# Design review: a nanobody against a Eubacteriales glutaredoxin domain-containing protein

The starting nanobody covered a patch of strand, helix and loop on its target, a glutaredoxin domain-containing protein from Eubacteriales. The surface mixed tryptophans and aspartates with accessible backbone groups. Every structure and every effect on binding described here was predicted by computer, and none was measured.

Target sequence: MMKLYGAPICSTCREVKQLLDDKGIPYEYIDITASTKDLRAFLAMRDSMPIYDAVKAEGRIGIPTFVWEDGSVTLDTDWLSAGGACTDC

Starting nanobody: EVQLVESGGGLVQPGGSLRLSCAASGFDLEYYFMSWVRQAPGKGLEWIGRISPPDNTKYNPSLESLVTISRDNSKNTLYLQMNSLRAEDTATYYCARSLGPYSYDLEYMKYWGQGTTVTVSS

In silico complex, binder last:
Amino acid sequence: MMKLYGAPICSTCREVKQLLDDKGIPYEYIDITASTKDLRAFLAMRDSMPIYDAVKAEGRIGIPTFVWEDGSVTLDTDWLSAGGACTDC
Amino acid sequence: EVQLVESGGGLVQPGGSLRLSCAASGFDLEYYFMSWVRQAPGKGLEWIGRISPPDNTKYNPSLESLVTISRDNSKNTLYLQMNSLRAEDTATYYCARSLGPYSYDLEYMKYWGQGTTVTVSS
Repeated sequence: MMKLYGAPICSTCREVKQLLDDKGIPYEYIDITASTKDLRAFLAMRDSMPIYDAVKAEGRIGIPTFVWEDGSVTLDTDWLSAGGACTDC
Repeated sequence: EVQLVESGGGLVQPGGSLRLSCAASGFDLEYYFMSWVRQAPGKGLEWIGRISPPDNTKYNPSLESLVTISRDNSKNTLYLQMNSLRAEDTATYYCARSLGPYSYDLEYMKYWGQGTTVTVSS
């Protein structure tokens, strides 16, 4: 099952959750603001993976993040045809 | 602008090997799902496989033993290695930037190259 790392205060994360629900795509939601365990899990990826280099340079968080069971990761929301981007996320 | 340019196609004998290249510009291919797709003459499109961040590959099970997908991020270039080629591998080969893990569904391919033609013949 795909994991979605996000936060309720992130508008893009809310839009992504809505699109996933509307399309019936199963996912496990991981709210990085709800526990330090989940925050640390997200930061471990953010601190180690090159896909986050631009996000870190721009002072952004890097959510939503999609992680599939095979370990594939993307920050790109275009595969859902999601509108609007969260500039603060 | 996003561009994908395939190269390395040509005539090869049965049993031979060939490596195709896909040069990407306008984006860093390291951060995206990238696929290889082929179309044999008179046939539909056939998905070959994909590579996805951080470096995961998945293949069409019918081709898995014959192909390897890799990339060189410093050159922003995707590769398809094909071995033990047969006449039925004659096709136009495309690289594409995919919209996610469902890249075997062609609706999920956003940007395509122009293709490079491989002919397997004695």

Numbering is sequential along each chain and follows no antibody scheme. The binder's CDR1 loop lay against target Pro50, Ile51, Trp68, Ser72, Thr74 and Asp76. CDR2 made polar contacts with target Asp70, Ser72 and Val73, while CDR3 reached Trp68, Asp78 and Trp79. Each variant changed the binder and was compared with the template, meaning the best design up to that point.

1. Phe33Asn, in CDR1, was expected to reduce affinity. The phenylalanine ring had rested on target Trp68, Ser72 and Thr74, and with asparagine the binder could not be placed reliably. A small polar amide was probably a poor substitute for a ring against tryptophan.

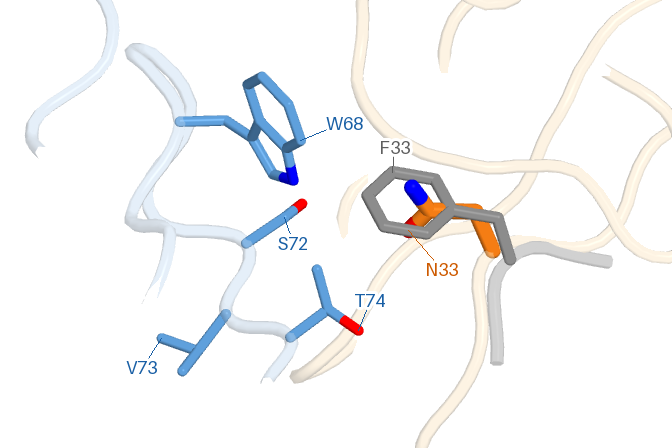
Phe33Asn, with the old side chain in gray, the new one in orange, and target Trp68, Ser72, Val73 and Thr74 in blue. These views use one predicted model apiece and draw its polar contacts as dashes; only those that persist from model to model count as bonds in the text.

2. Tyr108Leu, in CDR3, left expected affinity about the same and was not adopted. Tyrosine had only grazed target Trp79, and leucine made no consistent contact, so there was apparently little to lose in this pose.

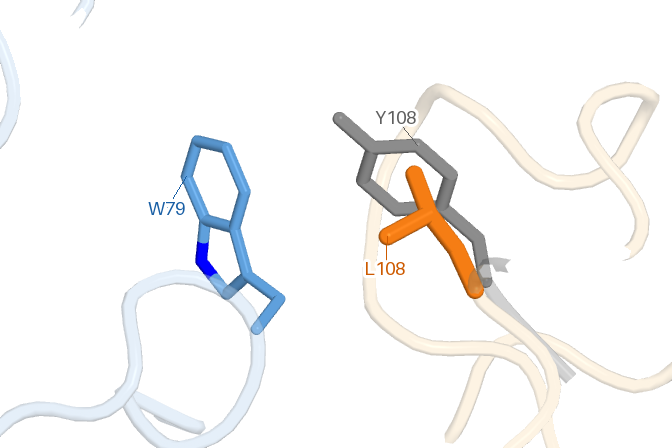
Tyr108Leu beside target Trp79.

3. With Asn56Asp in CDR2, reduced affinity was expected. Asparagine had hydrogen-bonded to target Ser72 and the backbone of Asp70, whereas the variant gave no trustworthy pose. Aspartate lacks the amide's hydrogen-bond donor, and its charge may have been repelled by Asp70.

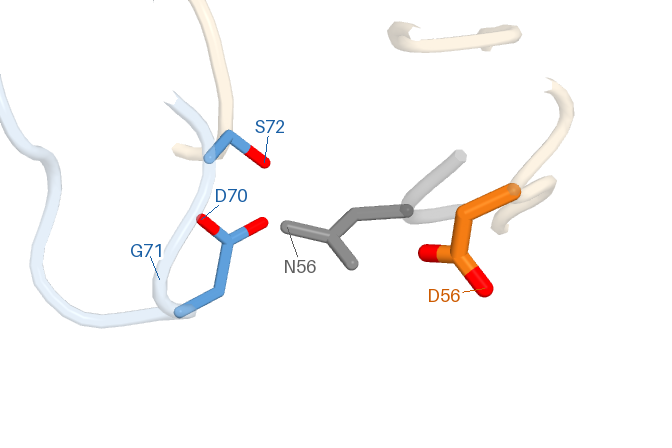
Asn56Asp with target Asp70, Gly71 and Ser72.

4. Tyr108Phe made no appreciable difference to expected affinity, and the starting design remained the template. Removing the hydroxyl exchanged a faint contact with target Trp79 for packing against Ala82, seemingly an even trade.

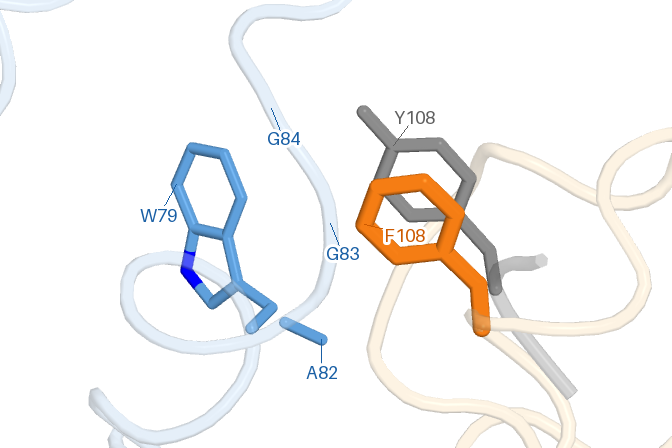
Tyr108Phe near target Trp79, Ala82, Gly83 and Gly84.

5. Pro54Asn, in CDR2, was expected to enhance affinity greatly, and this variant became the template. Proline had packed against target Met49. Asparagine instead hydrogen-bonded to the backbone of target Asp70 and lay against Ser72, to which its own backbone also bonded. Unlike proline, it offers both a side-chain amide and a backbone NH, which plausibly suited this polar stretch.

The pose shifted too. Binder Ser52 and Asn56 gained hydrogen bonds to target Asp70, while binder Arg50 lost its salt bridge to that residue. Binder Pro53 settled onto target Ser72, giving up its packing on Ile51 and its backbone hydrogen bond with Val73. The benefit may have come from the whole rearrangement.

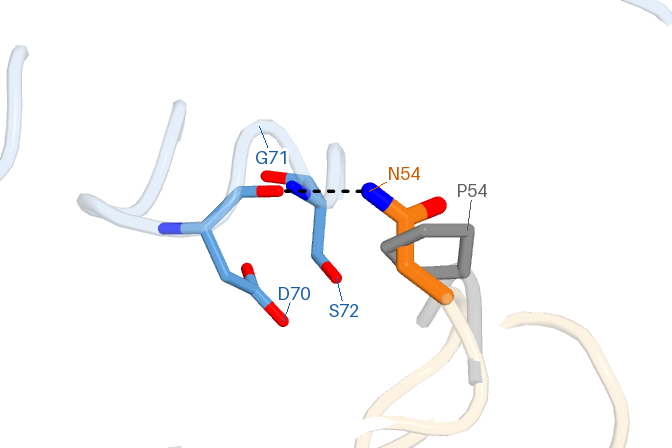
Pro54Asn with target Asp70, Gly71 and Ser72, the old binder laid onto the new pose.

6. Pro53Ala, also in CDR2, was expected to reduce affinity sharply. Proline had fitted against target Ser72 and Thr74, but alanine only brushed these and Val73. The ring probably supplied both close packing and a backbone restraint that shaped the loop.

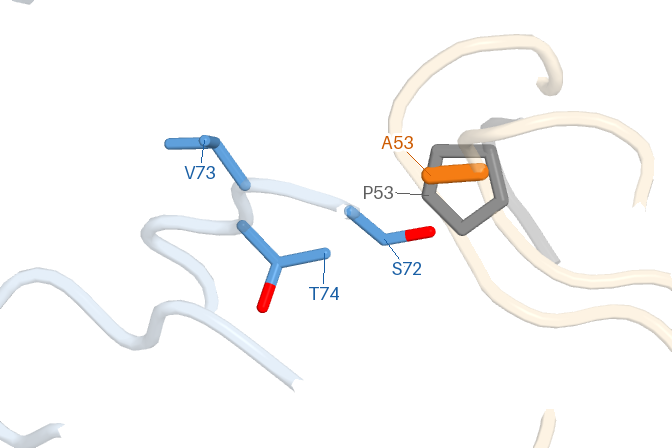
Pro53Ala beside target Ser72, Val73 and Thr74.

7. For Asn54Tyr, a large reduction in affinity was expected. Asparagine had bonded to target Ser72 and the Asp70 backbone, but no dependable pose emerged with tyrosine. The bulky ring presumably could not reproduce the fit of the compact amide.

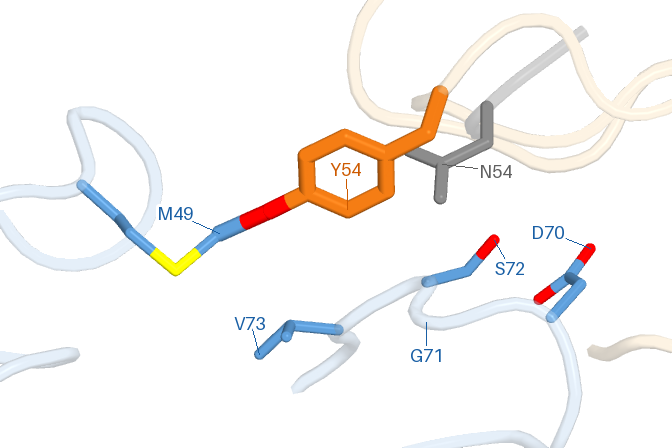
Asn54Tyr among target Met49, Asp70, Gly71, Ser72 and Val73.

8. Arg97Lys, at the base of CDR3, was expected to reduce affinity. Arginine had formed salt bridges with target Asp76 and Asp78. Lysine held no stable contact, and binder Lys110 also lost its hydrogen bond to the Asp78 backbone. Positive charge alone seemed insufficient without arginine's reach and broad guanidinium group.

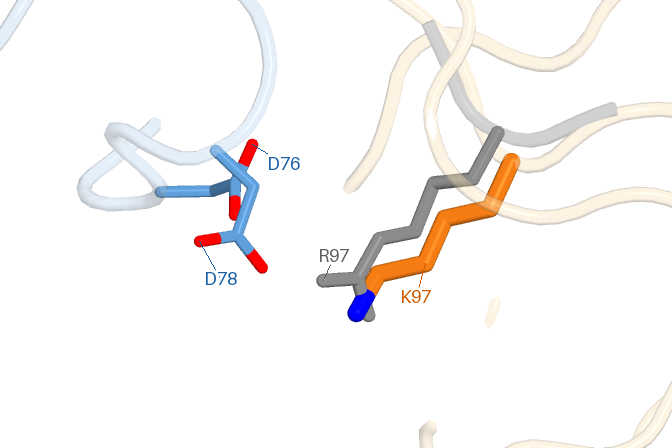
Arg97Lys with target Asp76 and Asp78.

9. Arg97Phe was expected to reduce affinity by a wide margin. The salt bridges gave way to simple packing against target Asp76, and binder Lys110 stopped packing on target Asp78. An uncharged ring was probably ill suited to this acidic patch.

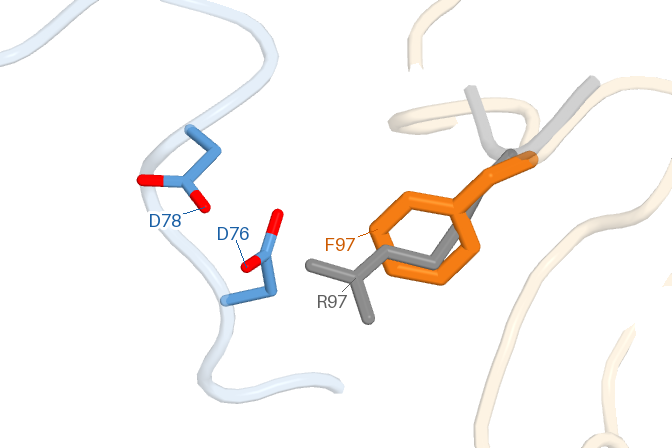
Arg97Phe beside target Asp76 and Asp78.

10. Pro53His brought a steep reduction in expected affinity. Where proline had sat against target Ser72 and Thr74, histidine left the binder's placement uncertain. As with alanine, the loss of proline's shape and rigidity was a plausible cause.

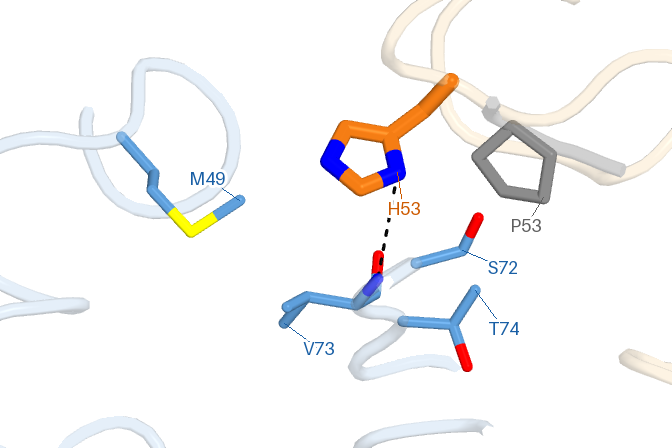
Pro53His near target Met49, Ser72, Val73 and Thr74.

11. With Tyr108Ile, affinity was expected to stay roughly level, so tyrosine was retained. In this template the ring packed against target Lys23 and Ile25, while isoleucine touched only Lys23. Another sizeable hydrophobic side chain apparently served about as well.

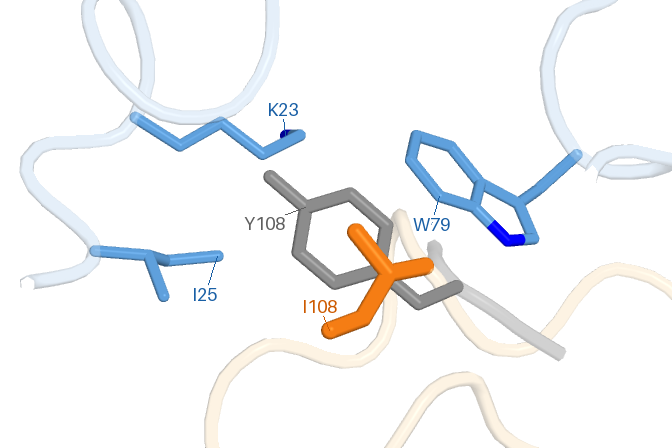
Tyr108Ile with target Lys23, Ile25 and Trp79.

12. Asn54His was expected to reduce affinity greatly. Yet histidine kept the hydrogen bond to the target's Asp70 backbone, along with the backbone bond and packing at Ser72. The contacts did not explain this result.

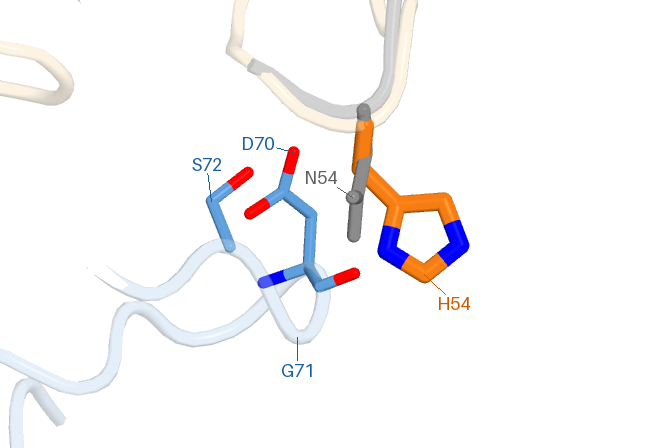
Asn54His beside target Asp70, Gly71 and Ser72.

13. Leu99Arg, in CDR3, was expected to reduce affinity. Arginine preserved leucine's packing on target Trp79 and added a hydrogen bond to its backbone. However, the salt bridges from binder Arg97 to target Asp76 and from binder Glu107 to target Lys23 disappeared, as did the bond from binder Lys110 to the target's Asp78 backbone. Disturbance across the loop may have outweighed the local gain.

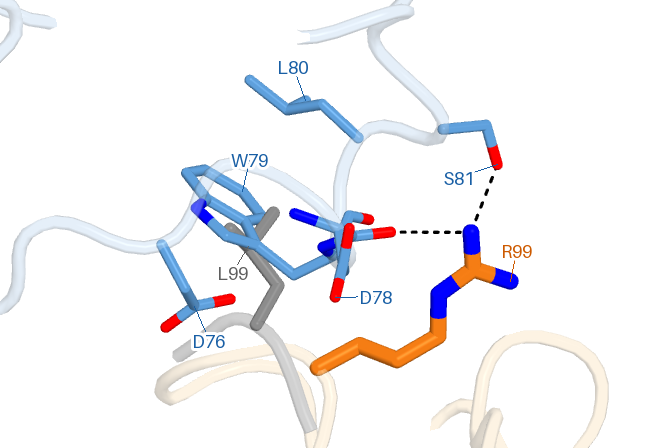
Leu99Arg among target Asp76, Asp78, Trp79, Leu80 and Ser81.

14. Ser98Gly, in CDR3, was expected to enhance affinity and joined Pro54Asn in the template. Neither serine nor glycine made a lasting contact with the target. Elsewhere, binder Arg97 lost its bridge to target Asp76, binder Tyr102 its packing on target Trp68, and binder Lys110 its bond to the target's Asp78 backbone. The contacts therefore did not account for the gain, although glycine may have let the loop adopt a less strained shape.

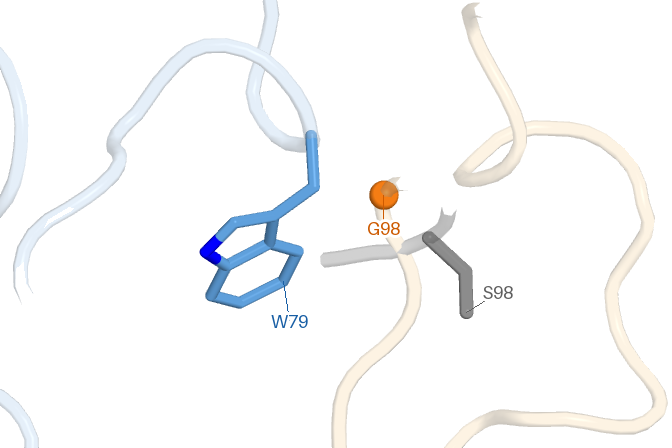
Ser98Gly with target Trp79.

15. From Asn54Asp, a severe reduction in affinity was expected. Asparagine had still bonded to target Ser72 and the Asp70 backbone, while aspartate yielded no reliable complex. The two are nearly the same size, which suggested that the missing donor or the negative charge near Asp70 was responsible.

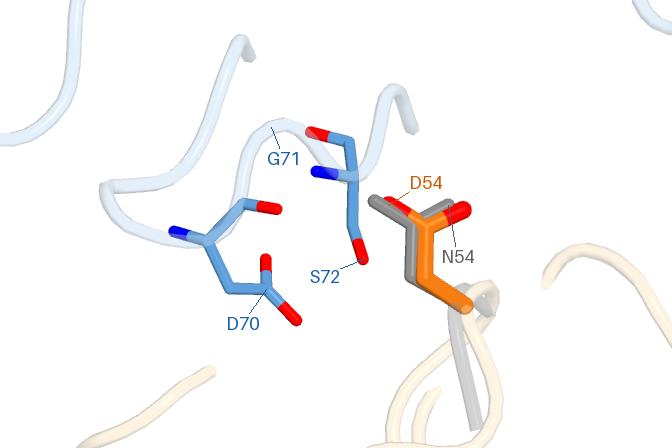
Asn54Asp with target Asp70, Gly71 and Ser72, the variant laid onto the earlier design's pose.

16. Pro53Asn was expected to reduce affinity greatly. Asparagine kept proline's packing on target Ser72 and added a hydrogen bond to the Val73 backbone. In CDR3, binder Tyr108 gained a hydrogen bond to target Lys23 but left Ile25, binder Pro101 came off target Trp68, and binder Glu107 lost its bridge to Lys23. These distant effects fitted the idea that proline helped position the whole binder.

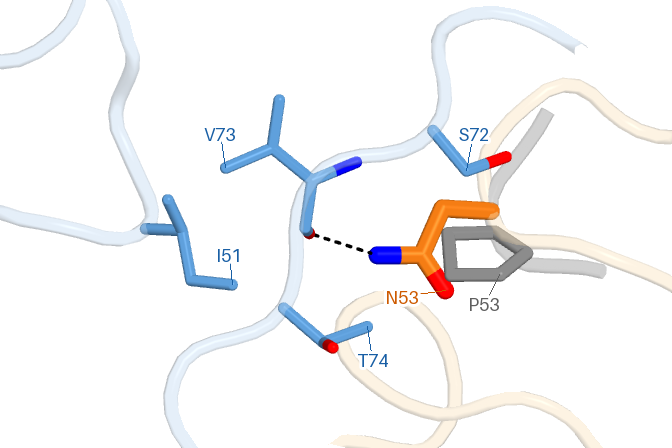
Pro53Asn near target Ile51, Ser72, Val73 and Thr74.

17. Tyr108Asn reduced expected affinity, and the template stood. Tyrosine had lain against target Lys23, Ile25 and Trp79, whereas asparagine only skimmed Asp78 and Ser81. Binder Tyr31 and Pro53 gained packing on target Pro50 and Thr74, respectively, but binder Glu107 lost its bridge to target Lys23. A small polar residue probably could not cover this largely nonpolar patch.

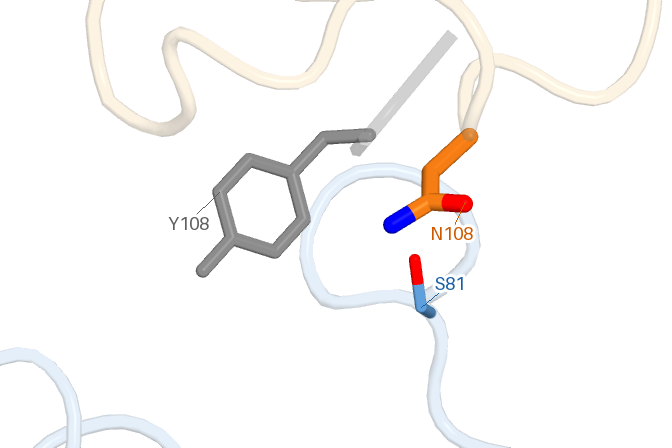
Tyr108Asn with target Ser81, the old binder laid onto the new pose.

The best design was variant 14, carrying Pro54Asn+Ser98Gly. Together these changes were expected to enhance affinity greatly over the start, and the interface was predicted with confidence.

Final nanobody: EVQLVESGGGLVQPGGSLRLSCAASGFDLEYYFMSWVRQAPGKGLEWIGRISPNDNTKYNPSLESLVTISRDNSKNTLYLQMNSLRAEDTATYYCARGLGPYSYDLEYMKYWGQGTTVTVSS

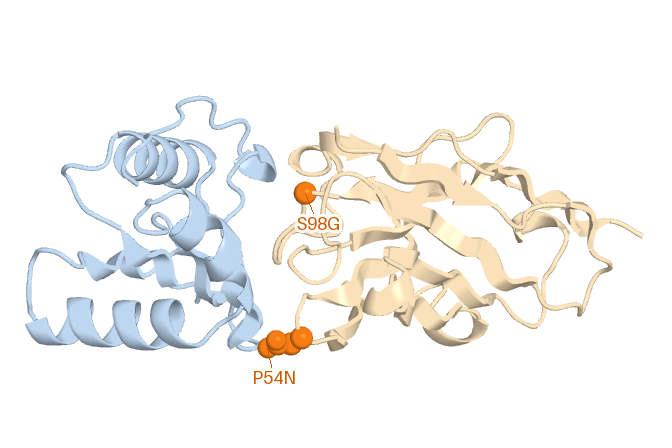
The final complex, with the target in pale blue, the binder in pale orange, and the changes Pro54Asn+Ser98Gly as orange spheres.

Against target Asp70 and Ser72, the predictions favored compact, neutral hydrogen-bonding residues in CDR2: Ser52, Asn54 and Asn56, arranged around a rigid Pro53. Every alternative tried at binder positions 53 and 54 fared far worse, and aspartate was disfavored at both 54 and 56. Target Trp68 was covered by binder Phe33 and Pro101, with the ring preferred to a small amide at 33.

In CDR3, the predictions favored arginine at 97 facing target Asp78, glycine at 98, and leucine over arginine at 99. Position 108 suited a sizeable hydrophobic side chain near target Lys23, Ile25 and Trp79, though leucine and phenylalanine were tried only before the pose shifted. The bridge from binder Glu107 to target Lys23 vanished in several poorer variants but was never tested directly. The changes to avoid were negative charge near target Asp70, small polar residues at the binder's aromatic packing sites, and substitutions that added a local hydrogen bond while unsettling the rest of the interface.